Engineer: What surface does this minibinder cover on its target, the bacterial co-chaperonin GroES?

Target: MKVKPLGERLLIKPIIEEKKTAGGIVLPDAAKEKPMKAEIVEVGKLPEDCQLKVGDKVIYNKYSGTEIKIDDEDYIIIDVSDILAKIEE

Starting binder: SNPLEMVEVPIDEGGPSRIIFPVRFAKEAERAIEFVDMNIEVLKKEPEYRKYLRNFKDARRRLERIYERLKKKEEEENQ

Analyst: It pairs a strand with the target's Lys86 and Glu88, and lays a helix across the target's Val26, Leu27, Pro35 and Leu84. All structures and binding outcomes here are computed predictions, not experimental results. Each trial is compared with the reference, the best design so far.

Engineer: Is binding predicted to be better after F21M, or not?

Analyst: Not. It's far worse. The binder's Phe21, on the pairing strand, rests against the target's Leu84 and Ala85. With flexible methionine no reliable pose emerges, suggesting that the flat ring matters.

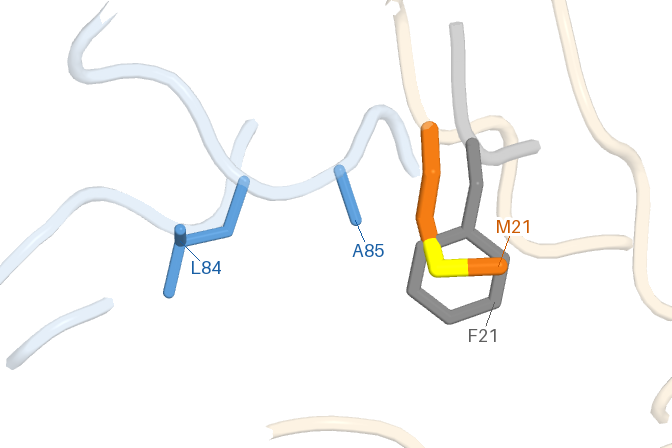
F21M beside target Leu84 and Ala85, with the old side chain gray, the new one orange and target residues blue. These views use one predicted model apiece and draw its polar contacts as dashes; the text counts only contacts that most of the models share.

Engineer: Does the I11V/R24L variant outperform the reference at binding?

Analyst: No, it's predicted to underperform badly. In the binder's loops, Ile11 touches target Ile25 and Arg24 forms a salt bridge with target Asp49. Trimming one and neutralising the other leaves no dependable pose, and this trial cannot separate their effects.

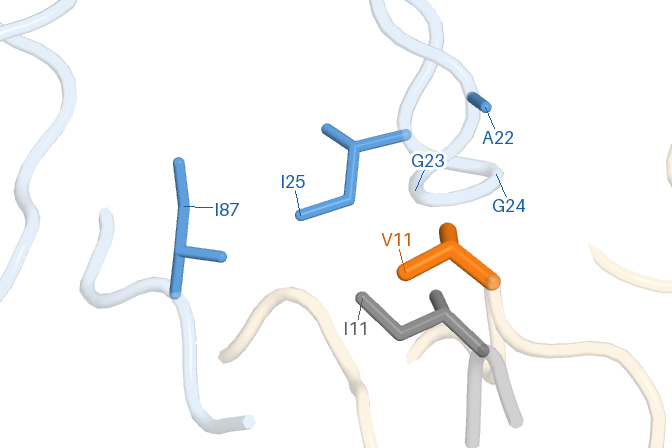
I11V near target Ala22 through Ile25 and Ile87.

Engineer: Characterise the binding outcome of R18V.

Analyst: Impaired binding, as modelled. The binder's strand residue Arg18 holds target Glu88 by backbone hydrogen bonding and a salt bridge. Valine keeps the backbone pairing and touches the glutamate, so the lost charge may be the cost.

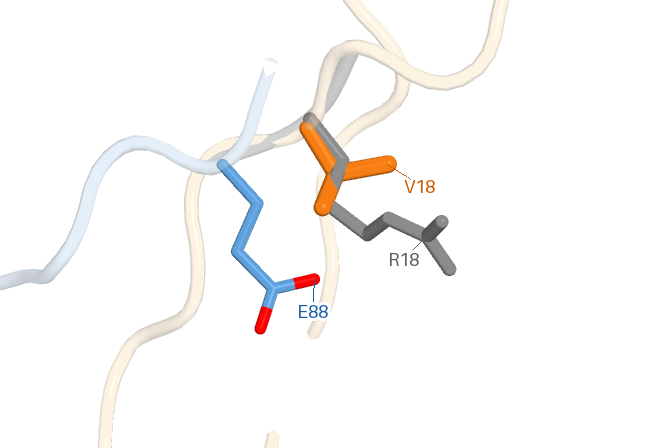
R18V beside target Glu88.

Engineer: Will the target be bound less tightly after F21D?

Analyst: Yes, far less tightly in the prediction, with no trustworthy pose. A charged aspartate probably suits the target's nonpolar Leu84 and Ala85 much less than the ring does.

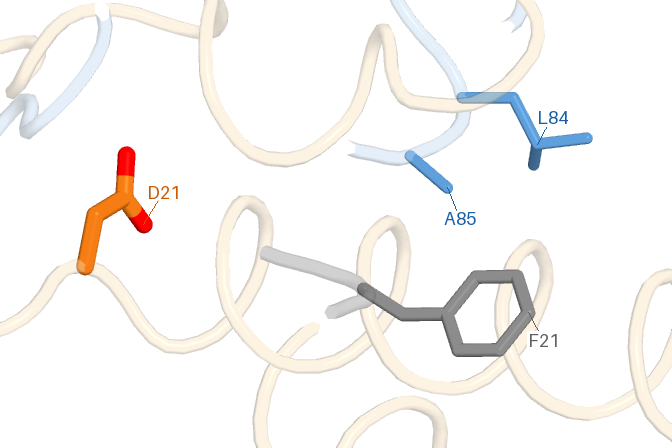
F21D laid onto the reference pose, beside target Leu84 and Ala85.

Engineer: True or false: relative to the reference, N39A would favor binding.

Analyst: False; predicted binding is about the same, so the reference stays. Asn39, on the binder's first helix, hydrogen-bonds to the backbone of target Val26. Alanine only grazes that residue, so the bond appears dispensable.

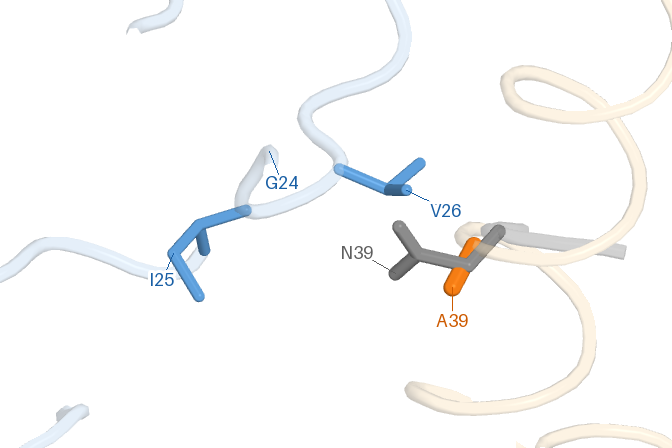
N39A beside target Gly24, Ile25 and Val26.

Engineer: Is binding better after F21R, or not?

Analyst: Not. It's predicted to be much worse, and the binder cannot be placed with confidence. Arginine is large but charged, probably a poor substitute for a ring against target Leu84 and Ala85.

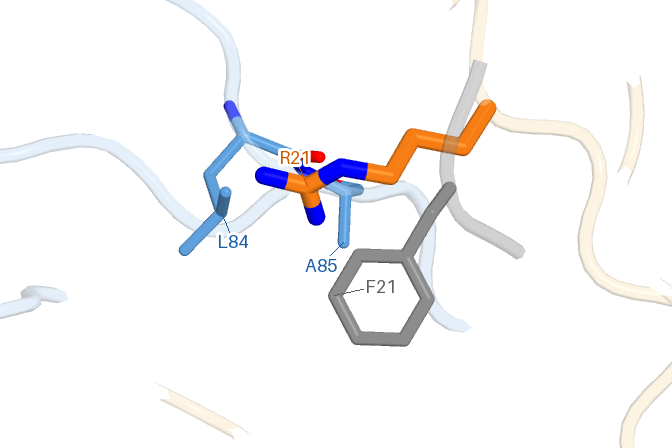
F21R laid onto the reference pose, beside target Leu84 and Ala85.

Engineer: Does N39Y outperform the reference?

Analyst: No, its modelled binding is weaker. Tyrosine trades the hydrogen bond to target Val26 for packing against target Ile25, Leu27 and Pro28. The binder's Phe21 and Phe35 both lose target Leu84, so the bulk may shift the interface.

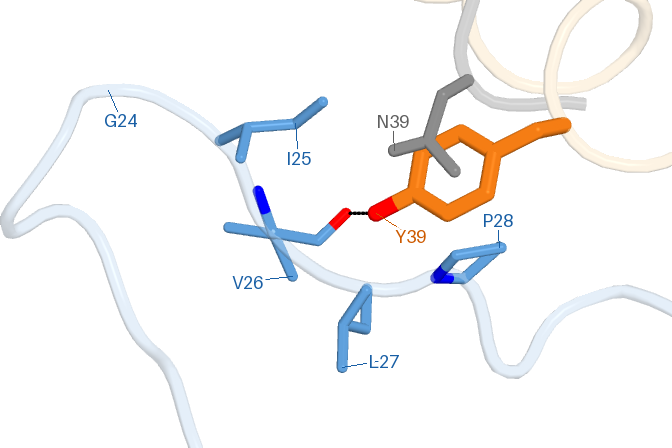
N39Y against target Gly24 through Pro28.

Engineer: Characterise the outcome of F21Y/A32F.

Analyst: Severely impaired binding is predicted, without a credible pose. The binder's Phe21 packs against target Leu84, which Ala32 on the first helix just brushes. Adding a hydroxyl and a second ring may crowd that spot, though neither can be blamed alone.

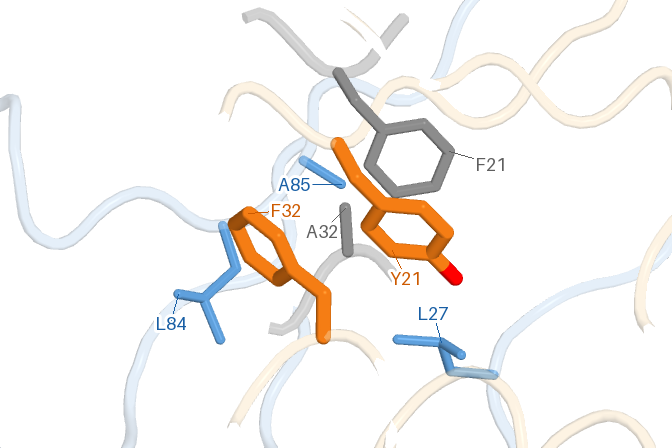
F21Y/A32F around target Leu27, Leu84 and Ala85.

Engineer: Will the target be bound less tightly after Y49S?

Analyst: No, more tightly by prediction, and this becomes the reference. The binder's loop residue Tyr49 lies against target Gly24, whereas serine merely skims target Lys20. Binder Ile11 gains contact with target Gly23, so removing the ring may let that stretch settle closer.

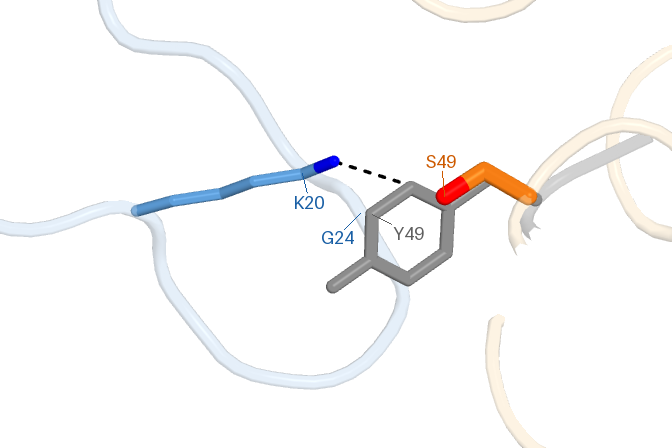
Y49S near target Lys20 and Gly24.

Engineer: True or false: R18A would favor binding.

Analyst: False; it's expected to disfavor binding strongly, and no reliable pose remains. Alanine lacks arginine's charge for target Glu88 and also valine's preference for strands, which may explain the heavy loss.

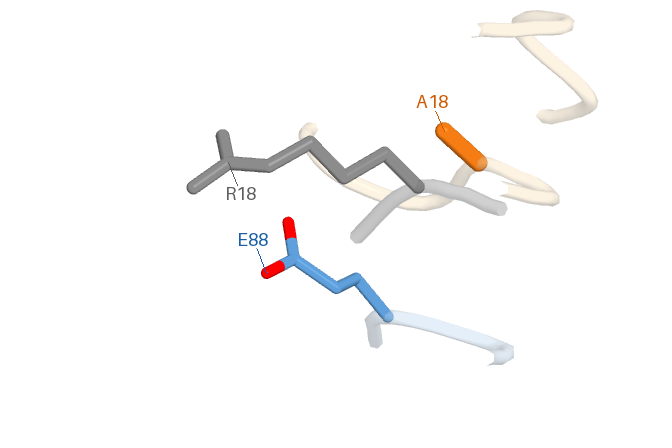
R18A beside target Glu88.

Engineer: Is binding better after V42I, or not?

Analyst: Not. It's computed to be worse. Val42, on the binder's first helix, sits against target Val26. Isoleucine meets target Pro28 instead, and binder Asn39 stops packing against target Val26. One extra carbon seems enough to disturb the fit.

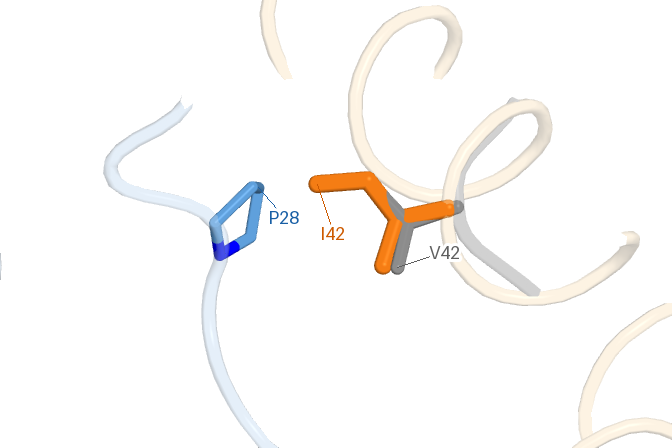
V42I near target Pro28, with the old binder laid onto the new pose.

Engineer: Does M38W/S49K outperform the reference?

Analyst: No, it underperforms in the prediction. On the binder's first helix, tryptophan adds target Val26 to methionine's contact with target Pro28, and binder Lys49 hydrogen-bonds to the backbone of target Gly23. Binder Ile11 loses that glycine, however. The larger side chains may displace existing packing, but their separate effects are unknown.

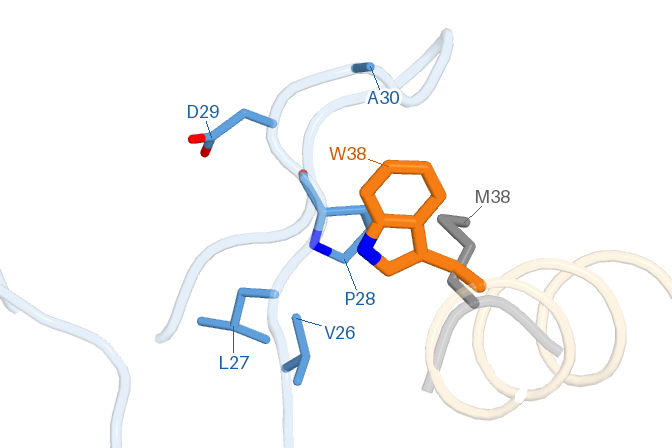
M38W against target Val26 through Ala30.

Engineer: Characterise the binding outcome of R31H.

Analyst: Greatly impaired binding, as predicted. Arg31, on the binder's first helix, forms a salt bridge with target Asp82. Histidine, shorter and mostly neutral, leans on target Leu84 instead, which apparently cannot replace the charge pair.

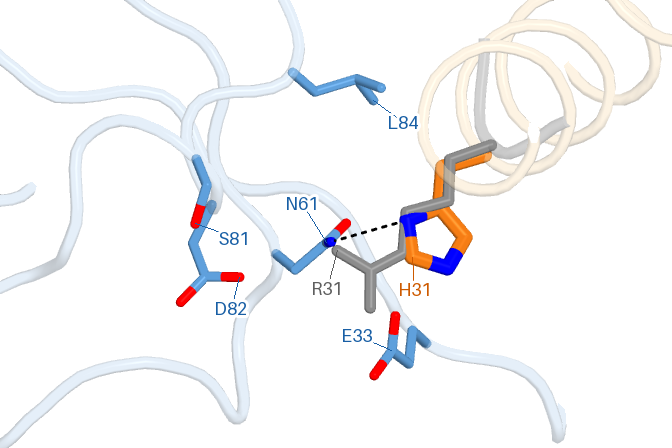
R31H among target Glu33, Ser81, Asp82 and Leu84.

Engineer: Will the target be bound less tightly after R31P?

Analyst: Yes, modelled binding is far weaker. Proline also exchanges the bridge to target Asp82 for contact with target Leu84, and it may distort the helix. Binder Phe35 loses that leucine, and binder Leu4 stops packing against target Asp49.

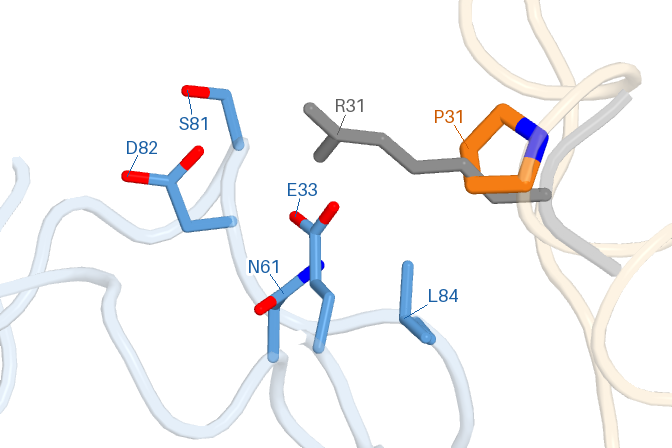
R31P among target Glu33, Ser81, Asp82 and Leu84.

Engineer: True or false: E28Q/S49T would favor binding.

Analyst: True, by prediction, and both mutations are kept. Glu28, on the binder's first helix, hardly reaches target Ser81, while glutamine packs there and hydrogen-bonds to its backbone. Binder Thr49 only brushes target Gly24. Replacing an acid with a hydrogen-bond donor near target Asp82 plausibly helps, but neither mutation is isolated. The gain comes despite binder Arg24 losing its salt bridge.

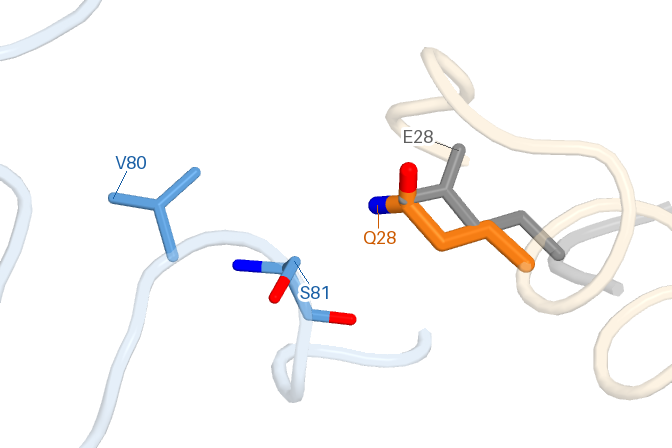
E28Q beside target Val80 and Ser81.

Engineer: Is binding better after S17A, or not?

Analyst: Better, yes, in the prediction, and it joins the reference. The binder's loop residue Ser17 grazes target Ala22, Glu88 and Glu89, and alanine grazes just the glutamates. Binder Arg24 regains its bridge to target Asp49, while binder Leu4 and Ile19 lose some packing. The local contacts don't explain the gain.

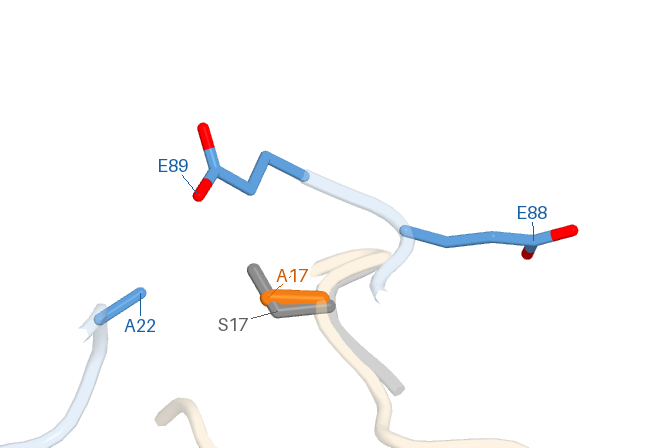
S17A near target Ala22, Glu88 and Glu89.

Engineer: Does N39I outperform the reference?

Analyst: No, it's expected to underperform. Isoleucine gives up the hydrogen bond to target Val26 and meets target Ile25 and Pro28, while binder Phe21 loses target Leu84. Since alanine is tolerated and tyrosine isn't, nonpolar bulk is a likelier cause than the missing bond.

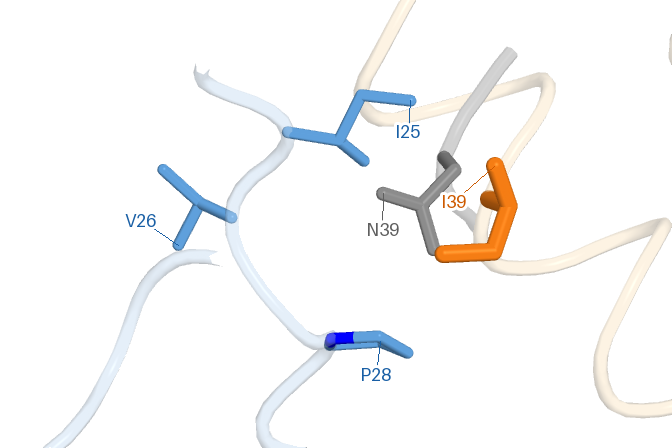
N39I beside target Ile25, Val26 and Pro28.

Engineer: Characterise the binding outcome of R24L alone.

Analyst: Sharply impaired binding is predicted. Leucine touches target Pro47 in place of the salt bridge to target Asp49. Positive charge probably matters here, although the E28Q/S49T design improves without the bridge itself.

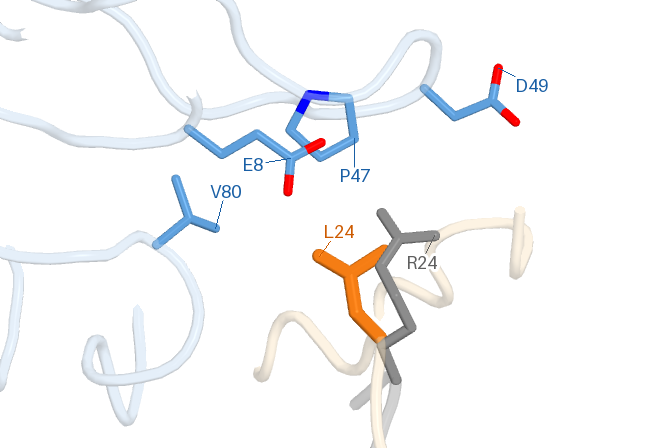
R24L among target Glu8, Pro47, Asp49 and Val80.

Engineer: Which design is best overall?

Analyst: The one carrying S17A/E28Q/S49T, predicted to bind far better than the start, with a confidently modelled interface.

Final binder: SNPLEMVEVPIDEGGPARIIFPVRFAKQAERAIEFVDMNIEVLKKEPETRKYLRNFKDARRRLERIYERLKKKEEEENQ

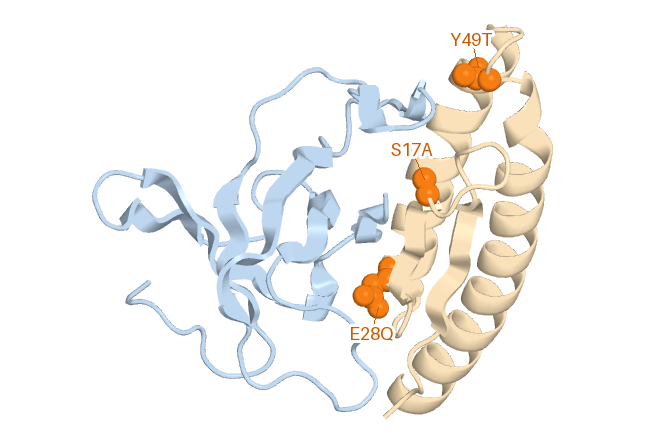
The final complex, with the target pale blue, the binder pale orange and the S17A/E28Q/S49T side chains as orange spheres.

Engineer: What does this target want from a binder?

Analyst: The predictions favor a strand whose Arg18 and Ile20 pair with the backbone of target Glu88 and Lys86, followed by Phe21 against target Leu84 and Ala85. Binder Phe35 extends that nonpolar patch, though no trial tests it. They also favor the binder's Arg18, Arg24 and Arg31 facing the target's acidic Glu88, Asp49 and Asp82, respectively.

At the binder's edges, they favor alanine at 17, serine or threonine at 49, and, alongside that threonine, glutamine at 28 reaching target Ser81. They weigh against replacing Phe21, removing those arginines, or adding bulk at binder positions 39 and 42, where the target's Ile25 to Pro28 stretch seems to prefer compact side chains.